The target was a bacterial winged helix-turn-helix domain-containing protein.

Target sequence: MTDTIGQSAGKIWQFLNDNGATSVSKISTETGLNKNDVQRALGWLAREDKISIELKNGRTESISLIE

Starting minibinder sequence: SSSSDSDDDDIERKIKTLYKLLKEAAEANGIKPELIYPFVNWFANSLEDGEKVTVDEFMSFVKESAKEIGGITDAQLKALEKAIKAVI

Predicted starting complex, target first:
């Protein structure tokens, strides 16, 4: 839990690259990041246009790499 | 005290309203729309856990996130706070 937002974003990017589209819950479990850190890191990746976020009822349901 | 209906429907309505208001505030204030998604998700998760969300708690998460992500000014934070106050 001491990673910077950029380090956390790198972990999530790598997980998506290895595994494809997935949920926030699975990302949190597999990377070891808590859900708040995942959400912040997803904001970072989204700001950089690295991910596509599928929403359901205003919530993030699925995340995939744009690249 | 007269509420006998499921609070889950009210939670969903609040989440949708928050999303709309934050999106509108972001567009009006030059905030990239993708930056509001973690704020909406944080709010939704808190309500689903049965937590009482205050403006102060929400703004604490928003300010911490803005500091780490960067690119959100104090003026933009005030605009987001106004939208959050309208929902909460």

All structures and binding outcomes described here were computed rather than measured.

## Step 1

In the variant carrying p.Glu34Gln and p.Asn45Glu (helix 2) with p.Ser65Thr and p.Ala66Leu (helix 3), predicted binding was stronger than in the starting design, which could not be placed reliably on the target. Gln34 now grazed target Ala46, Ile51, Ser52 and Ile53, Glu45 hydrogen-bonded to target Gln39, and Thr65 rested against target Arg40. Leu66 made no lasting contact. No single change could be credited, and the variant became the current lead.

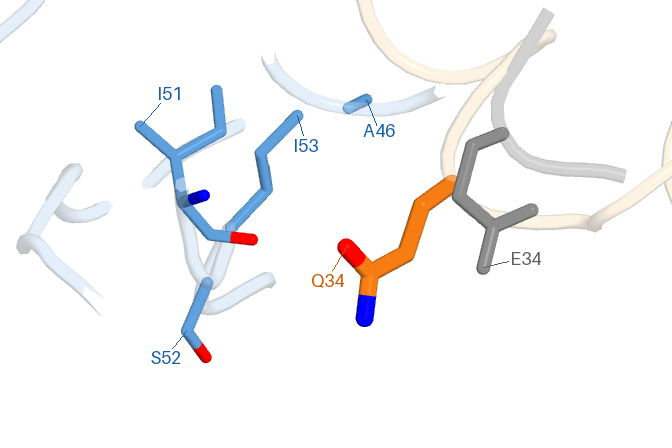
Binder p.Glu34Gln, with the old side chain in gray, the new one in orange, and target Ala46, Ile51, Ser52 and Ile53 in blue. Throughout, dashed lines are the polar contacts of just the one model drawn; the text counts only contacts that most of the models share.

## Step 2

Together, p.Glu12Tyr, p.Ile15Trp and p.Lys16Asn (helix 1) and p.Ile69His (helix 3) were a large predicted loss for binding. In the current lead, Glu12 formed a salt bridge with target Arg59, Ile15 lay against that arginine, Lys16 skimmed target Asn57, and Ile69 nestled against target Gly43, Trp44 and Arg47. The variant had no dependable binding geometry, perhaps because it removed a charge pair and crowded close-fitting sites. It was discarded.

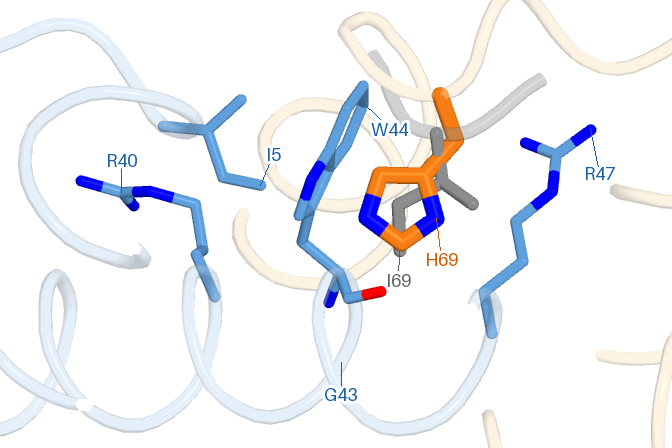
Binder p.Ile69His with target Ile5, Arg40, Gly43, Trp44 and Arg47.

## Step 3

Under p.Ile36Val and p.Val40Ile in helix 2, computed affinity went up. Position 36 remained off the interface, and position 40 still only brushed target Gly58. Elsewhere, binder Ile15 gained contact with target Gly58, and binder Ile69 with target Ile5, suggesting that the helices had settled differently. Both changes were carried forward.

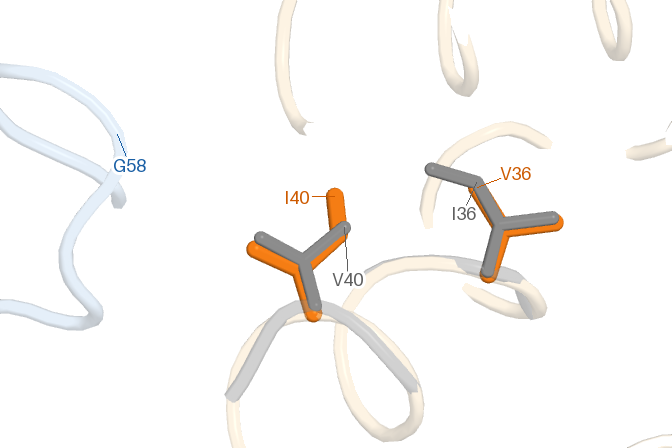
Binder p.Val40Ile and p.Ile36Val with target Gly58.

## Step 4

The helix 3 variant p.Ile69Val was predicted to perform worse than the current lead. Isoleucine had touched target Ile5, Gly43, Trp44 and Arg47, with a backbone hydrogen bond to the last. Valine kept only the packing against Trp44 and Arg47, and binder Glu68 lost its salt bridge to target Arg40. One carbon smaller, valine probably underfilled this largely nonpolar site, and Ile69 was retained.

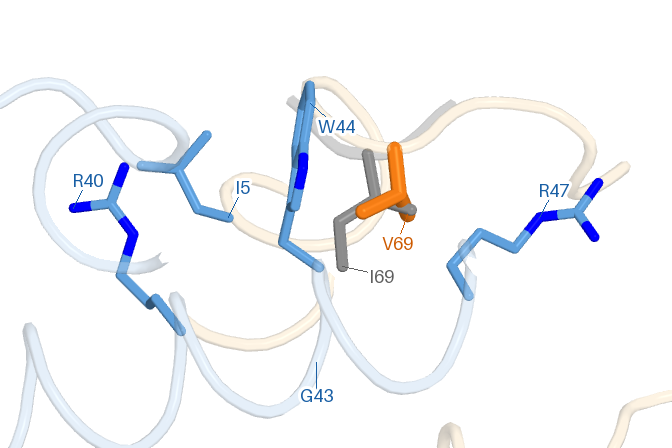
Binder p.Ile69Val with target Ile5, Arg40, Gly43, Trp44 and Arg47.

## Step 5

Relative to the current lead, p.Tyr19Asp in helix 1 was predicted to favor complex formation. Tyrosine had covered target Leu55 and Gly58, whereas aspartate met only Gly58. Binder Ile40 now reached target Leu55, and binder Asn41 exchanged a hydrogen bond to target Thr60 for packing against target Arg59. Removing the bulky ring may have let helix 2 fit more closely. The change was kept.

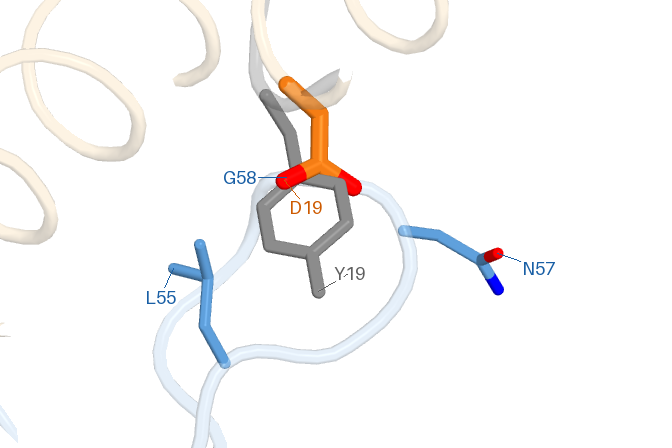
Binder p.Tyr19Asp with target Leu55, Asn57 and Gly58.

## Step 6

In the loop variant p.Lys32His, modelled binding was about as strong as in the current lead. Lysine had hydrogen-bonded to the backbone of target Ala46 and Arg47 and formed a salt bridge with target Asp49. Histidine hydrogen-bonded to that aspartate and the Ala46 backbone while leaning on Arg47. These contacts apparently sufficed, although binder Asn41 parted from target Arg59 and binder Asp49 from target Lys35. Lys32 stayed.

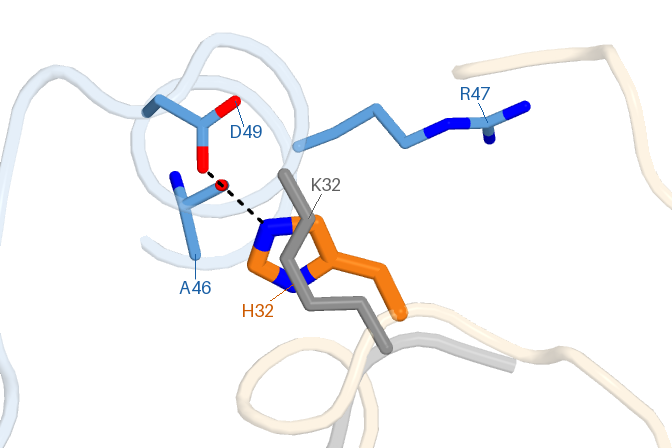
Binder p.Lys32His with target Ala46, Arg47 and Asp49.

## Step 7

The helix 1 change p.Lys16Met was essentially neutral for predicted binding. Lysine had no persistent partner, whereas methionine lay against target Asn57. Binder Asn41 meanwhile lost its packing against target Arg59, possibly offsetting the new contact. The current lead was unchanged.

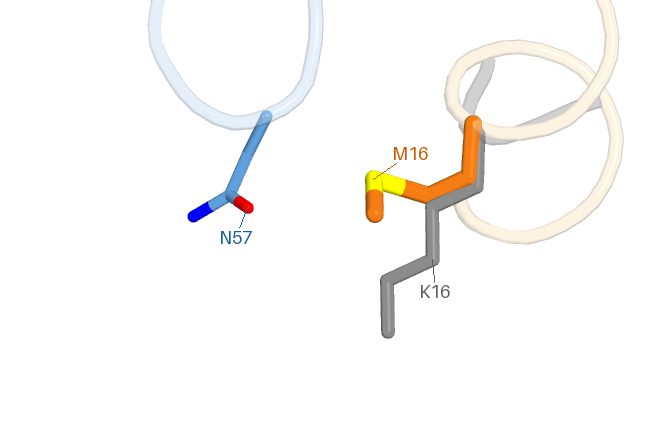
Binder p.Lys16Met with target Asn57.

## Step 8

Under p.Glu48Trp (helix 2), p.Glu68Tyr and p.Ile69Tyr (helix 3) and p.Gly70Asp (the following loop), computed affinity fell sharply. Binder Glu48 had paired with target Arg59 and Glu68 had touched target Ile5, while Ile69 filled the site at target Trp44 and Gly70 grazed target Arg47. No reliable complex emerged afterward. Lost charge pairing and added aromatic bulk were plausible but inseparable causes, and the set was dropped.

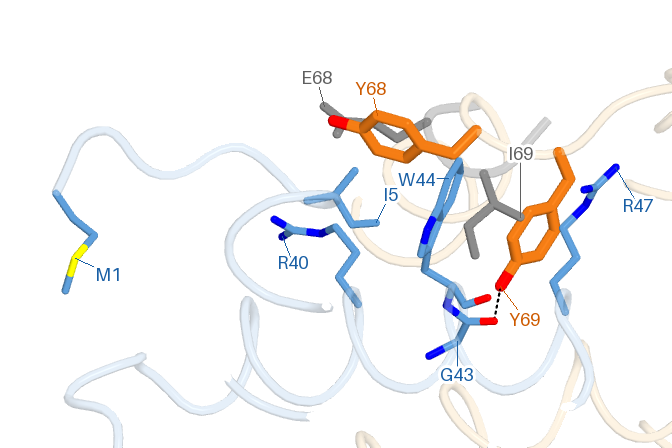
Binder p.Ile69Tyr and p.Glu68Tyr with target Met1, Ile5, Arg40, Gly43, Trp44 and Arg47.

## Step 9

The helix 2 variant p.Asp49Ile was predicted to perform on par with the current lead. Aspartate's salt bridge to target Lys35 disappeared, and isoleucine found no replacement. The bridge therefore seemed to contribute little, as is common for ion pairs exposed to water. The change was not adopted.

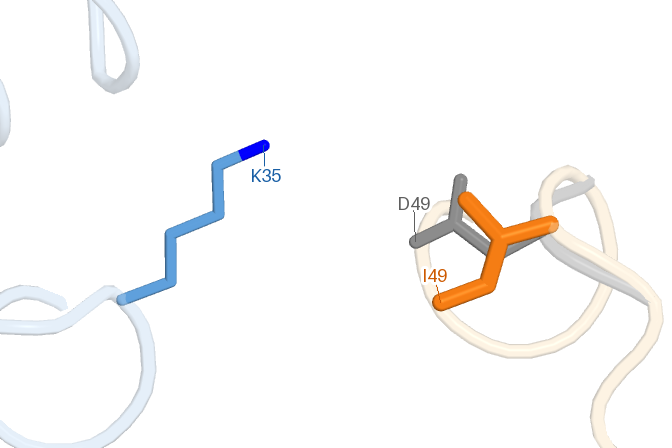
Binder p.Asp49Ile with target Lys35.

## Step 10

Relative to the current lead, p.Asp19Pro and p.Lys23Arg (helix 1) with p.Ile69Glu (helix 3) were predicted to strongly disfavor complex formation. Pro19 still met target Gly58, but Arg23 lost lysine's slight contact with target Leu55. Glu69 formed a salt bridge with target Arg47, yet left target Gly43 and Trp44 and approached the like-charged target Glu48. Other contacts shifted too, with binder Gln34 no longer resting on target Ile53. Charge repulsion, lost nonpolar packing and a helix-straining proline could each have contributed. The variant was rejected.

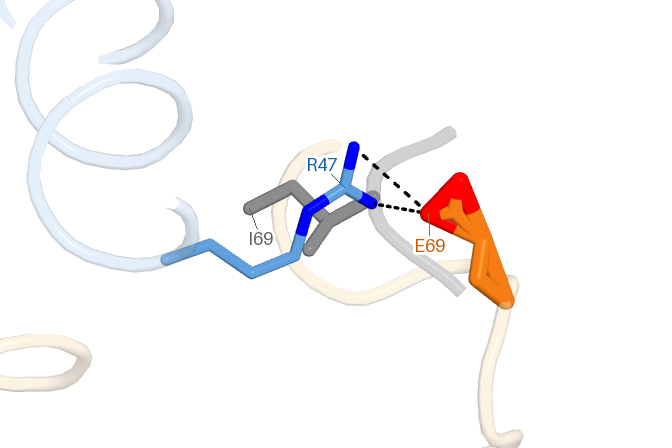
Binder p.Ile69Glu with target Arg47, the previous binder superimposed on the new pose.

## Step 11

In the helix 1 variant p.Asp10Glu, predicted binding roughly matched that of the current lead. Neither residue engaged the target consistently, and the conserved charge presumably left little to distinguish them. Asp10 remained.

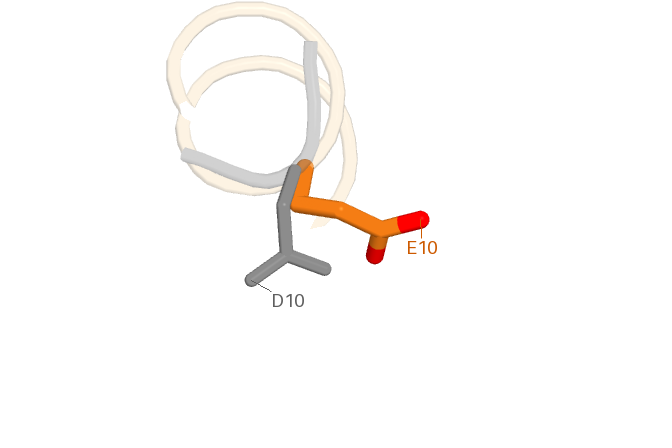
Binder p.Asp10Glu, with no target residue near enough to be drawn.

## Step 12

The combination of p.Lys16Met and p.Leu18Val (helix 1) with p.Phe58Leu (helix 3) was a predicted gain for binding. Met16 again reached target Asn57, while binder Ile15 lost contact with target Gly58. Positions 18 and 58 stayed off the interface. Because p.Lys16Met alone had been neutral, the gain probably required one or both smaller hydrophobic residues, perhaps through internal repacking. All three changes entered the current lead.

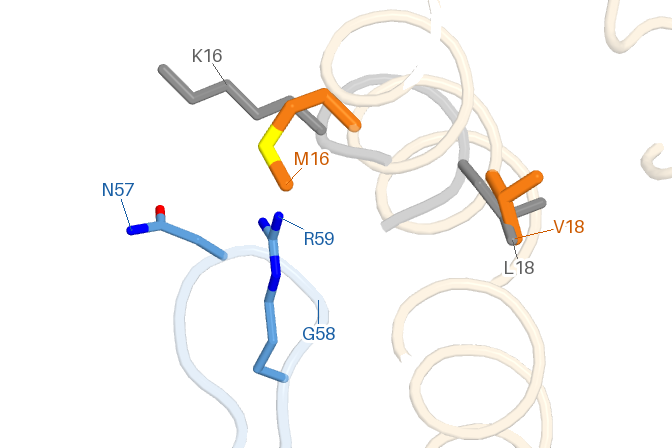
Binder p.Lys16Met and p.Leu18Val with target Asn57, Gly58 and Arg59.

## Step 13

Under p.Asp19Tyr (helix 1), p.Ser46Val and p.Asp49Glu (helix 2) and p.Phe61Tyr (helix 3), expected affinity dropped steeply. Asp19 had rested on target Gly58, Ser46 had skimmed target Lys35, and binder Asp49 had paired with that lysine. Phe61 had lain across target Asn36, Gln39 and Arg40. The variant could not be positioned with confidence and was discarded. It reversed the favorable change of step 5 and added a hydroxyl to a packed ring, but neither effect was isolated here.

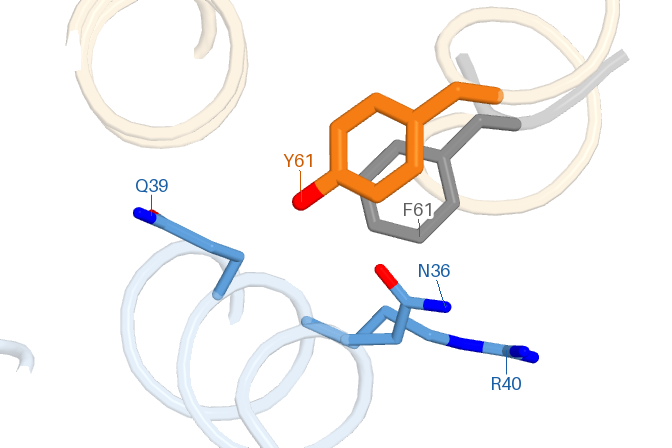
Binder p.Phe61Tyr with target Asn36, Gln39 and Arg40.

## Step 14

The helix 2 variant p.Pro33Leu performed about as well as the current lead in the predictions. Neither residue held a target contact. The salt bridge from binder Asp49 to target Lys35 was lost, again without apparent cost. Pro33 was retained.

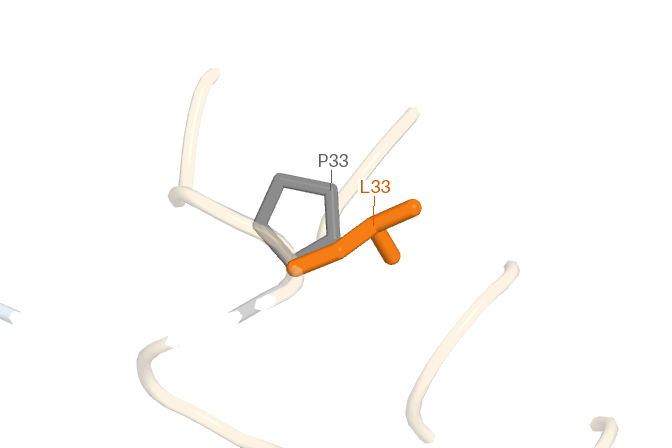
Binder p.Pro33Leu, with no target residue within drawing distance.

## Step 15

Relative to the current lead, p.Asp8Met in helix 1 was computed to markedly disfavor complex formation. Neither side chain had a stable target partner, yet binder Glu12 and Ile15 both lost their hold on target Arg59, and binder Ile40 on target Leu55. Direct contacts at position 8 did not explain this, although aspartate might have stabilized the start of the helix or attracted the arginine from a distance. Asp8 stayed.

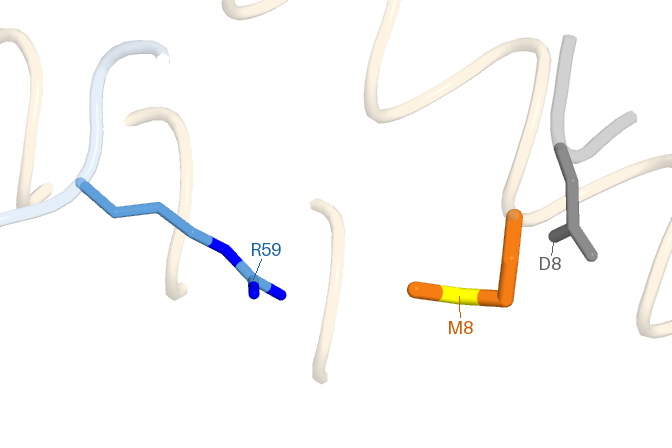
Binder p.Asp8Met with target Arg59.

## Step 16

In the helix 2 variant p.Gln34Trp, predicted binding was far weaker than in the current lead. Glutamine had fitted against target Ser52 and Ile53 and hydrogen-bonded to the Ile53 backbone. With tryptophan, no trustworthy arrangement was found, probably because the large ring could not reproduce the amide's fit along this strand. The change was rejected.

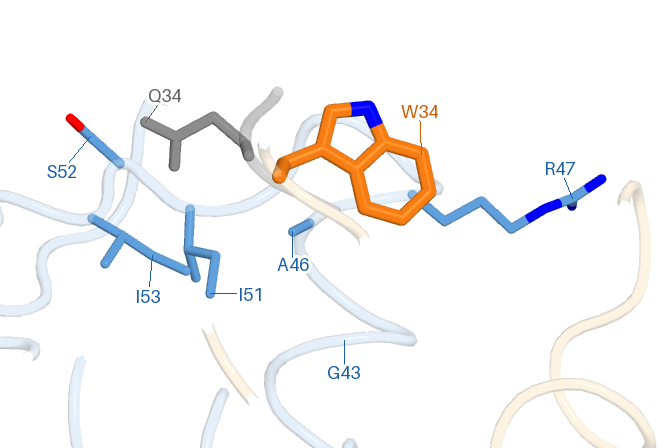
Binder p.Gln34Trp with target Gly43, Ala46, Arg47, Ile51, Ser52 and Ile53.

## Final design and target preferences

The best design came from step 12. It had a confidently modelled interface and far better predicted binding than the start.

Final sequence: SSSSDSDDDDIERKIMTVDKLLKEAAEANGIKPQLVYPFINWFAESLEDGEKVTVDELMSFVKETLKEIGGITDAQLKALEKAIKAVI

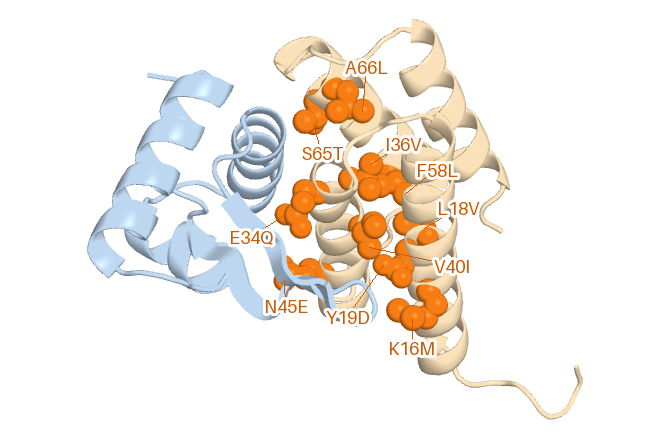
The final complex, with the target in pale blue, the binder in pale orange, and side chains differing from the start as orange spheres.

The predictions favored an interface centered on binder helix 2. Gln34 supplied a slim polar side chain for the backbone of target Ile53, while Leu35, Tyr37, Pro38 and Ile40 covered a largely nonpolar target surface including Leu42, Gly43, Ile53 and Leu55. Binder Asn41 hydrogen-bonded to target Thr60, the aromatic Trp42 and Phe61 lay against target Asn36 and Gln39, and Thr65 hydrogen-bonded to target Arg40.

On either flank, the models favored a hydrophobic residue of isoleucine's size at binder position 69, against target Trp44, and acidic binder Glu12 and Glu48 with nonpolar Ile15 around target Arg59. Aspartate was preferred to tyrosine at binder position 19, whereas positions 10, 32, 33 and 49 tolerated the single changes tried.

The predictions argued against shortening Ile69, placing tryptophan at position 34, or replacing Asp8 with methionine despite its lack of direct contact. Aromatic or charged residues at position 69 also appeared unfavorable, although they were tested only alongside other changes.